The target was a DUF1801 domain-containing protein from Actinomycetota, possibly just one domain of it.

Target sequence: MDFIERLDEPQRTEIRRVHDLITTVAPDLEVEAGEKIIGYGPYHYRYASGREGDAHLIGLAPRKGSISLYVSCTKDGAYLAESYVDRLPKASIGKSCVRFKRTSDLDLAILRELIAEAARLGPPYVATP

Starting antibody Fv, with the heavy chain (HC) and light chain (LC) each numbered sequentially: VH: DVQLVESGGGLVQPGGSRKLSCAASGFTFSKYDMHWVRQAPEKGLEWVAYISKDGDFIYYADTVKGRFTISRDNPKNTLFLQMTSLRSEDTAMYYCAREESPKVNQGYYMNVWGAGTTVTVSS VL: DIQLTQSPASLAVSLGQRVTISCRASESDKFFGDSSMQWYQQKPGQPPKLLIYAADILESGVPARFSGSGSGTDFSLNIHPVEEDDIAMYFCQQINIKYTTFGGGTKLEIK

Predicted starting complex, target first:
């Protein structure tokens, strides 16, 4: 994937590792590389306010000095990612975003569980006719 | 290439009316939600109004609700702000801004702004 | 309902220094959380220009010496090193699904 190959090390290796995890755990999610983010599982949403757009169930983005993993999924009225705060203690988790410096800071089995659960639950928002 | 150009500003008496226009070019106007944002002299930014890409959803700041009307003409690539019952506190530079069609997990943001047009309400 | 408090209201720094501008929201956005926060630069006589969206994502064409951070209700814009071109007003913005709010602004000067 050209997006990953254009990255400098060490981020290229780190992003590739998370990408491979996502595609292994959730192989049915369509992969769509944007300018700044790799998207997984595209969907269209529309809120009751009339705001709408296109999003991805999972997003993976290199940042300055960190990696952001976006998980749009909700469970029981809360973002799924927030339920992982205690099990990913070296990640900064806020709503849908899991932010970390390197994969060695994380228990990848827990990250795999988060990705698998997100794929099972699917997108939180569906366009209303 | 992408551009927004406001017009229609000027001097107006309190209680008067004025219609601002914002001409869009270099992008498919009908695919974007739009805003008006104003800035009084030597003051900060104040959001004024929002209109959805199809015109069906409209929201106003409380300070202008009932006096201002946002509208758009998609075939003409033009955004409007009809202002009535103008007050001295409505004196400001008025900007139109394009909202980016955001992903759910990244919020909304205004990445294209016009140069603004000034409305001065003075007796 | 949501109020944004920026601090400081103004500051003057020497070229090459680090600047941190704070933005505190009265409450976290219920829908977008940290991703609801944007930063804008407004140079004298110009319209606002987007610098950072979703708290920490740099807009295309914005120099890497700008960065954003924060979570919950406390967010920051960092500029390092400060250059003469950075003389401007800086505004934070919190946008939610229906409305938007700007902070009061921070004036940056070079001494």
């Amino acid at each position: 994937m050209d997006f990953i190959e254009r990255l400098d090390e060490p981020q290229r290796t780190e992003i590739r590792r998370v990408h491979d995890l996502i595609t292994t755990v959730a192989p049915d999610l369509e992969v769509e590389a944007g300018e700044k983010i790799i998207g997984y599982g595209p969907y269209h949403y529309r809120y009751a306010s009339g705001r709408e757009g296109d999003a991805h169930l999972i997003g993976l983005a290199p940042r300055k000095g960190s990696i952001s993993l976006y998980v749009s999924c909700t469970k029981d009225g809360a973002y799924l990612a927030e339920s992982y705060v205690d099990r990913l203690p070296k990640a900064s988790i806020g709503k849908s975003c899991v932010r970390f410096k390197r994969t060695s800071d994380l228990d990848l089995a827990i990250l795999r569980e988060l990705i698998a659960e997100a794929a099972r639950l699917g997108p939180p928002y569906v366009a209303t006719p | 290439d992408v551009q927004l150009v406001e017009s229609g500003g000027g001097l107006v008496q309190p209680g008067g009316s004025r219609k601002l226009s914002c001409a869009a070019s270099g992008f498919t106007f009908s695919k974007y939600d739009m805003h008006w944002v104003r800035q009084a002299p030597e003051k900060g930014l104040e959001w004024v109004a929002y209109i959805s890409k199809d015109g069906d959803f409209i929201y106003y700041a409380d300070t202008v609700k009932g006096r201002f009307t946002i509208s758009r003409d998609n075939p003409k690539n033009t955004l409007f702000l009809q202002m009535t019952s103008l007050r001295s506190e409505d004196t400001a530079m008025y900007y139109c801004a394009r909202e980016e069609s955001p992903k759910v997990n990244q919020g909304y943001y205004m990445n294209v702004w016009g140069a603004g047009t000034t409305v001065t309400v003075s007796s | 309902d949501i109020q944004l408090t920026q601090s400081p209201a103004s500051l003057a720094v020497s070229l090459g220094q680090r600047v941190t501008i704070s933005c505190r929201a009265s409450e976290s956005d219920k829908f977008f959380g940290d991703s609801s926060m944007q930063w804008y630069q407004q140079k004298p006589g110009q319209p606002p220009k987007l610098l950072i969206y979703a708290a920490d994502i740099l807009e295309s064409g914005v120099p890497a010496r700008f960065s954003g951070s924060g979570s919950g209700t406390d967010f920051s814009l960092n500029i390092h090193p400060v250059e003469e071109d950075d003389i401007a007003m800086y505004f934070c913005q919190q946008i939610n699904i229906k409305y938007t709010t700007f902070g009061g602004g921070t004036k940056l000067e070079i001494k």

All structures and binding effects described here were predicted by a model, and none is an experimental result.

## Round 1: HC 106 and LC 33

The first variant combined HC Q106→E in CDR-H3 with LC G33→K in CDR-L1. HC Q106 had no persistent contact with the target, and LC G33 only grazed target K95.

The pair came out behind the starting design in the prediction. The model could not place the variant reliably, so there were no new contacts to interpret. A lysine near target K95 may have been repelled, but either mutation could have been responsible. The starting sequence remained the working design.

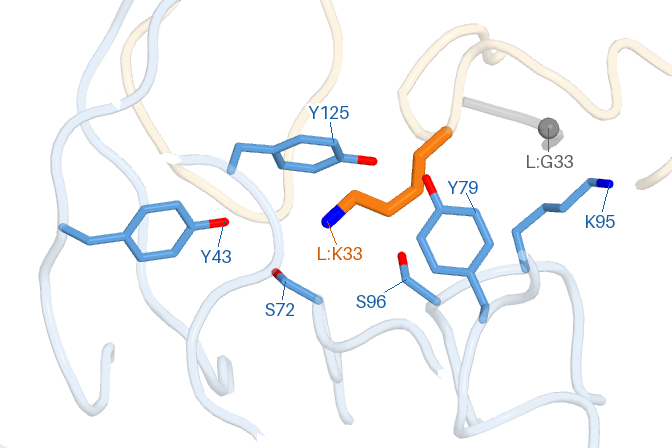
LC G33→K laid onto the earlier pose near target Y79, K95 and S96, with the old side chain gray, the new one orange and target residues blue. These views use one predicted model apiece and draw its polar contacts as dashes; a bond that most other predictions lack is treated as absent in the text.

## Round 2: HC 99 and HC 102

Both HC E99→D and HC P102→T lay in CDR-H3. HC E99 formed a salt bridge with target R51, while HC P102 brushed target Y45 and D54.

The modelled interaction got much weaker, and both mutations were dropped. No dependable binding orientation emerged. Aspartate keeps the charge of glutamate but is one methylene shorter, so it may have fallen short of the arginine. Removing the proline could also have loosened the loop.

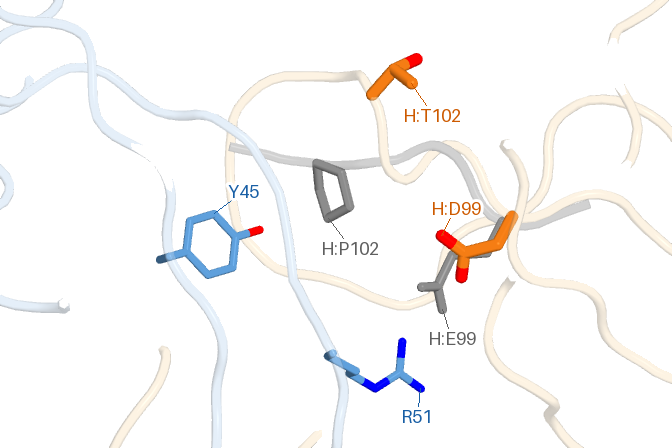
HC E99→D and HC P102→T laid onto the earlier pose, with target Y45 and R51.

## Round 3: HC 59 and LC 32

This round paired HC Y59→R in CDR-H2 with LC F32→K in CDR-L1. HC Y59 lay against target S49 and hydrogen-bonded to its backbone, and LC F32 rested on target Y47.

The variant was less likely to bind, by the model, and was set aside. HC R59 made no lasting contact, and LC K32 only skimmed target Y47 and Y79. HC Q106 gained hydrogen bonds to target Y43 and Y47 and packing against target Y45, evidently without making up the loss. Flexible, positively charged side chains were probably poor substitutes for aromatic rings at one or both sites.

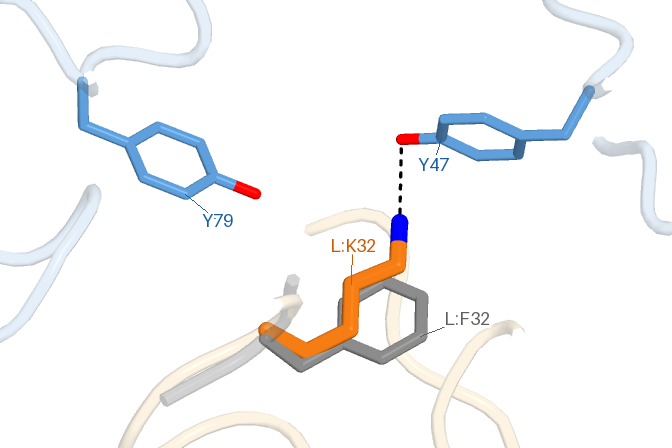
LC F32→K with target Y47 and Y79.

## Round 4: HC 99

HC E99→W was made alone, replacing the glutamate that paired with target R51.

It was predicted to impair binding severely, and the glutamate was retained. The model found no trustworthy arrangement for the complex. Tryptophan can stack against arginine, but it is bulky and offers no countercharge. Together with round 2, this suggested that the site needed both the charge and the reach of glutamate.

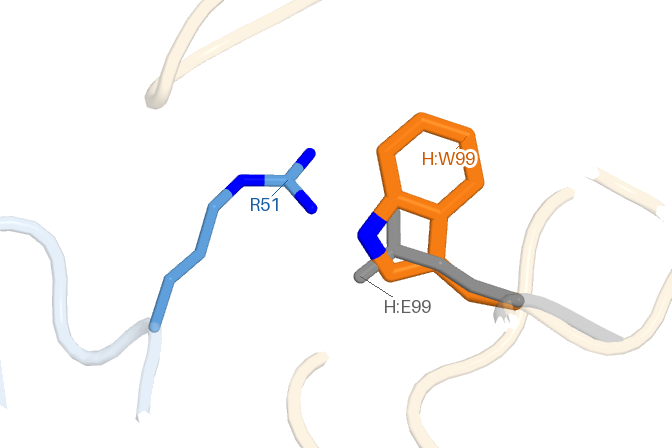
HC E99→W laid onto the earlier pose, with target R51.

## Round 5: HC 57 and LC 97

HC F57→Y in CDR-H2 was combined with LC I97→L in CDR-L3. HC F57 covered target S49 and G50. LC I97 packed against target Y47, and its backbone hydrogen-bonded to target S49 and R51.

This variant came out far ahead in the prediction and became the working design. HC Y57 covered the same residues as before, while LC L97 kept the packing and the bond to target R51 but lost the bond to target S49. These contacts did not explain so large a gain. A more polar ring or a differently branched side chain may have fitted better, but neither mutation was tested alone.

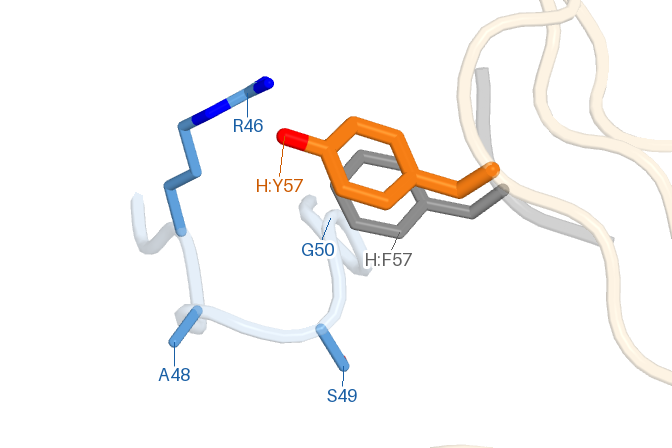
HC F57→Y with target R46, A48, S49 and G50.

## Round 6: LC 56

The next mutation was LC D56→F in CDR-L2. In the working design, this aspartate formed salt bridges with target R63 and R99 and a hydrogen bond with target S68.

By the model, the variant was far less likely to bind, so the aspartate stayed. LC F56 leaned against target R99, but the polar interactions were gone. A patch of arginines and a serine suits a small carboxylate, and a nonpolar ring probably left those groups without a partner.

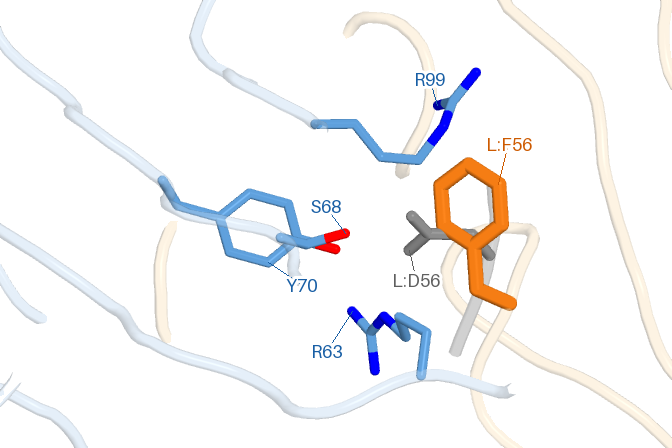
LC D56→F with target R63, S68, Y70 and R99.

## Round 7: LC 56 and LC 57

LC D56→T and LC I57→D together moved the negative charge one position along CDR-L2. LC D56 had engaged target R63, S68 and R99, and LC I57 had packed against target R63.

The modelled interaction got weaker, and the working design was unchanged. LC T56 hydrogen-bonded to target R99, while LC D57 formed a salt bridge with target R63 and a hydrogen bond with target Y70. The relocated charge may have offered partial compensation, but it no longer reached both arginines, and the isoleucine had been sacrificed as well.

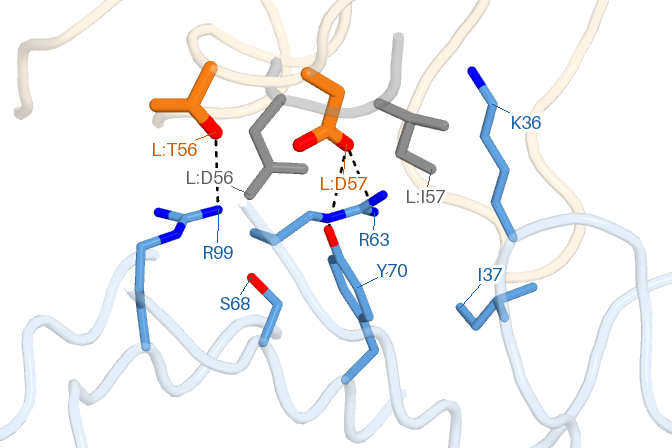
LC D56→T and LC I57→D with target R63, S68, Y70 and R99.

## Round 8: LC 97

LC L97→V shortened a side chain that sat against target Y47, at a position whose backbone hydrogen-bonded to target R51.

The variant came out about level in the prediction, and leucine was kept. LC V97 still touched target Y47, and its backbone bonded to target S49 instead. Elsewhere, LC I57 gained contact with target Y70 as HC V104 lost it. Position LC 97 seemed tolerant of different aliphatic side chains, perhaps because its hydrogen bonds came from the backbone.

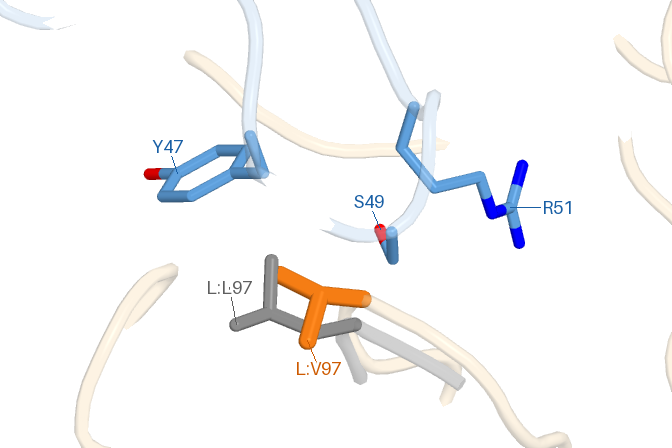
LC L97→V with target Y47, S49 and R51.

## Round 9: HC 106

HC Q106→F changed a glutamine that, in the working design, hydrogen-bonded to target Y43 and Y47 and packed against target Y45 and Y47.

The mutation was predicted to impair binding and was not carried forward. HC F106 packed against target Y45, A55 and S72 but could not make the hydrogen bonds. Nearby, HC K103 lost a backbone hydrogen bond to target H56, and HC V104 came to rest on that histidine. The large, rigid ring may have disturbed the way CDR-H3 lay on the target.

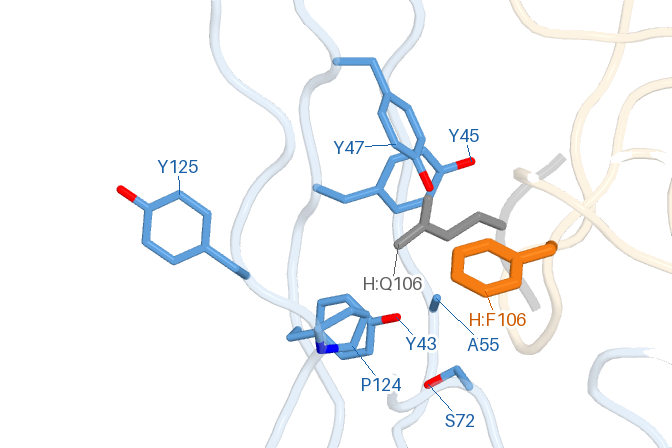
HC Q106→F with target Y43, Y45, Y47, A55 and S72.

## Round 10: HC 106

HC Q106→I replaced the same glutamine, the partner of target Y43, Y45 and Y47, with a branched aliphatic residue.

The modelled interaction got stronger, and this became the working design. HC I106 packed against target Y70 instead. HC K103 gained packing on target E32, and HC K53 hydrogen-bonded to the backbone of target E52. Against these gains, HC D54 came close to the like charge of target E52, HC V104 left target I37, and LC F32 left target Y47.

The glutamine's hydrogen bonds were thus dispensable, so their loss alone could not explain round 9. Shape probably mattered more, with the compact isoleucine letting the loop settle in a way that phenylalanine did not.

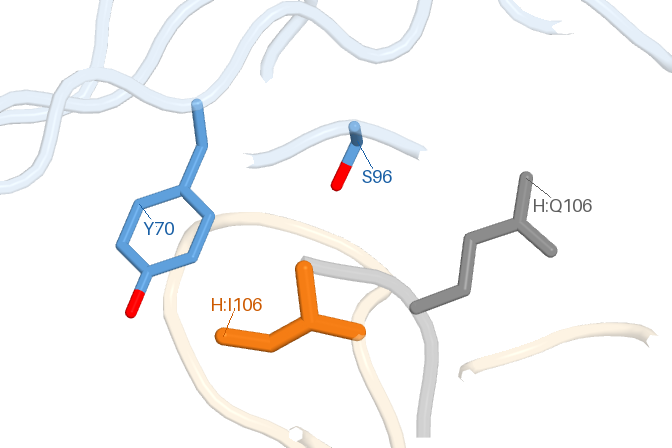
HC Q106→I with target Y70 and S96, the earlier binder laid onto the new pose.

## Round 11: HC 108 and LC 29

HC Y108→F in CDR-H3 accompanied LC D29→E in CDR-L1. HC Y108 hydrogen-bonded to target Y45 and packed against target R51, whereas LC D29 made only glancing contact with target K95.

The pair came out behind in the prediction and was discarded. HC F108 packed against target Y45 and R51 without the hydrogen bond, and LC E29 remained marginal. HC V104 regained target I37, but salt bridges were lost between HC D33 and target R51 and between HC K103 and target E32. The missing hydroxyl was a plausible cause, although the light-chain mutation could have contributed.

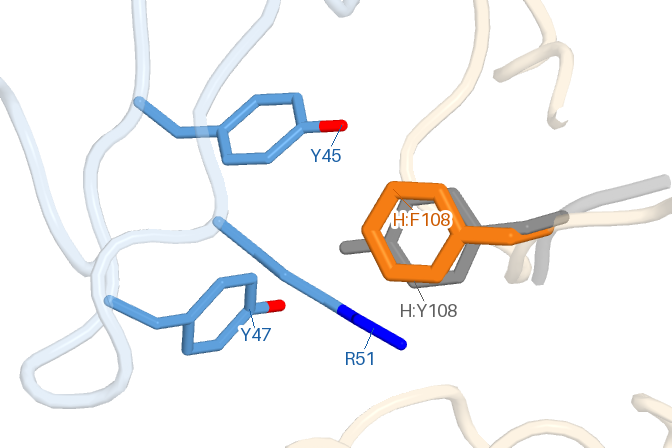
HC Y108→F with target Y45, Y47 and R51.

## Round 12: LC 33 and LC 53

Glutamine was introduced through LC G33→Q in CDR-L1 and LC Y53→Q in the framework. The old residues lay at the fringe of the interface, LC G33 just reaching target K95 and LC Y53 just reaching target K36.

The model made this variant much less likely to bind, and neither mutation was kept. The backbone of LC Q33 hydrogen-bonded to target Y79, and LC Q53 had no stable contact. Despite some new heavy-chain packing, HC D33, HC K53 and HC K103 lost interactions with target R51, E52 and E32, respectively. Such distant changes suggested a shift of the whole binder. The glycine may have permitted a particular loop conformation, or the tyrosine may have supported neighboring loops.

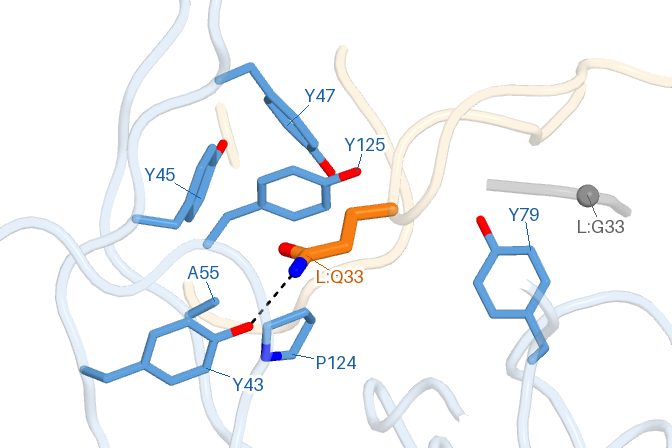
LC G33→Q with target Y43, Y45, Y47, Y79 and Y125, the earlier binder laid onto the new pose.

## Round 13: HC 101 and HC 106

HC S101→P and HC I106→F both altered CDR-H3. HC S101 lightly touched target Y45 and D54, and HC I106 packed against target Y70.

Together they were predicted to impair binding, leaving the working design as it was. HC P101 made no consistent contact, while HC F106 still reached target Y70. HC K53 exchanged its hydrogen bond to target E52 for a salt bridge, and HC D54 moved away from that glutamate, but HC K103 lost its packing on target E32. Phenylalanine may again have been too bulky, as in round 9, though the proline could also have strained the loop.

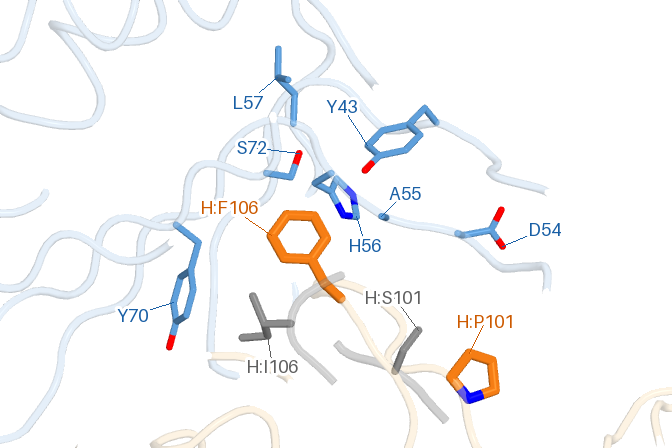
HC S101→P and HC I106→F with target D54, A55, H56, Y70 and S72.

## Round 14: HC 57 and HC 108

This round combined HC Y57→R with HC Y108→F. HC Y57 lay over target S49 and G50, and HC Y108 packed against target R51 while hydrogen-bonding to target Y45.

The variant fell far behind in the prediction and was not retained. HC R57 packed along target G50, R51 and E52, hydrogen-bonded to the backbone of target G50 and formed a salt bridge with target E52, but it also approached the positive charge of target R46. HC F108 again packed without a hydrogen bond. CDR-L1 gained contacts with target Y47 and K95, whereas HC K53 lost its bond to target E52 and HC K103 let go of target E32. Charge repulsion and the missing hydroxyl may together have outweighed the new contacts.

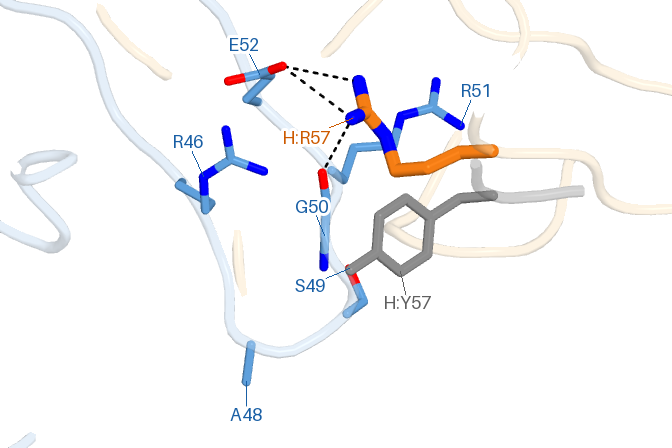
HC Y57→R with target R46, S49, G50, R51 and E52.

## Round 15: LC 30 and LC 31

LC K30→P and LC F31→Q changed adjacent residues of CDR-L1. The backbone of LC K30 hydrogen-bonded to target K95. LC F31 packed against target Y47 and Y125, with a backbone hydrogen bond to target Y79.

The pair was predicted to improve binding and became the working design. Both residues kept their backbone bonds. LC Q31 gave up target Y125 but stayed against target Y47 and added hydrogen bonds to target Y47 and Y79. LC L97 also gained a backbone bond to target S49. An amide suits tyrosine hydroxyls, while the proline may have stiffened the loop and removed a positive charge near target K95. The share of each mutation remained unknown.

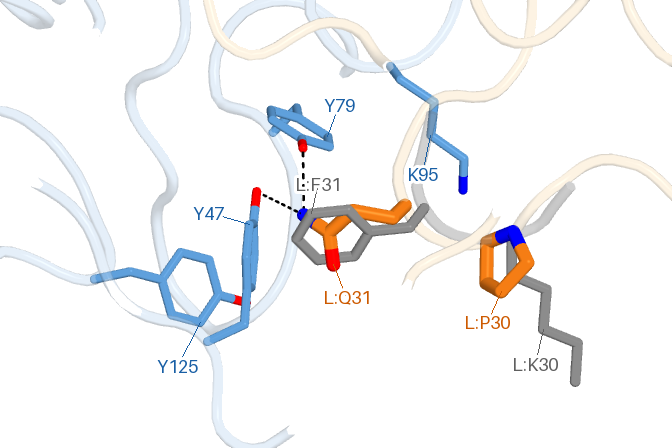
LC K30→P and LC F31→Q with target Y47, Y79, K95 and Y125.

## The resulting design

The best design carried HC F57→Y, HC Q106→I, LC K30→P, LC F31→Q and LC I97→L. It came out far ahead of the starting antibody in the prediction, with a confidently modelled interface.

Final sequence: VH: DVQLVESGGGLVQPGGSRKLSCAASGFTFSKYDMHWVRQAPEKGLEWVAYISKDGDYIYYADTVKGRFTISRDNPKNTLFLQMTSLRSEDTAMYYCAREESPKVNIGYYMNVWGAGTTVTVSS VL: DIQLTQSPASLAVSLGQRVTISCRASESDPQFGDSSMQWYQQKPGQPPKLLIYAADILESGVPARFSGSGSGTDFSLNIHPVEEDDIAMYFCQQINLKYTTFGGGTKLEIK

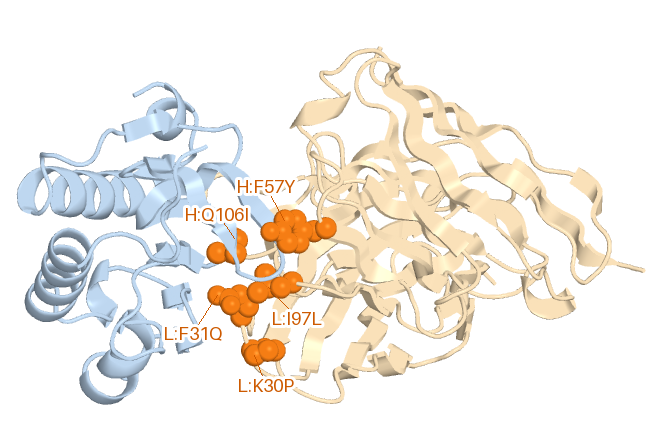
The whole final complex, with the target pale blue, the binder pale orange and side chains that differ from the start shown as orange spheres.

## What the predictions favored

The predictions favored well-placed acids opposite the target's arginines: glutamate at HC 99 for target R51, and aspartate at LC 56 for target R63 and R99. Replacing either with an aromatic residue was very costly. In paired mutations, shortening the first or moving the second also fared poorly.

Along the target segment from Y45 to R51, the model preferred tyrosines at HC 57, HC 59 and HC 108, although these were only changed alongside other residues. Leucine or valine served at LC 97 against target Y47, and compact isoleucine was preferred at HC 106 beside target Y70. Proline at LC 30 with glutamine at LC 31 suited the surface formed by target Y47, Y79 and K95. HC K103 was never mutated, but its hold on target E32 and H56 weakened in several losing variants, which suggested that it was worth preserving.

The predictions argued against phenylalanine at HC 106 and, less directly, against positive charges in place of the aromatics at HC 57, HC 59 and LC 32, or replacements for LC G33 and LC Y53. A new contact was no guarantee of stronger predicted binding, especially when it came at the expense of established ones elsewhere.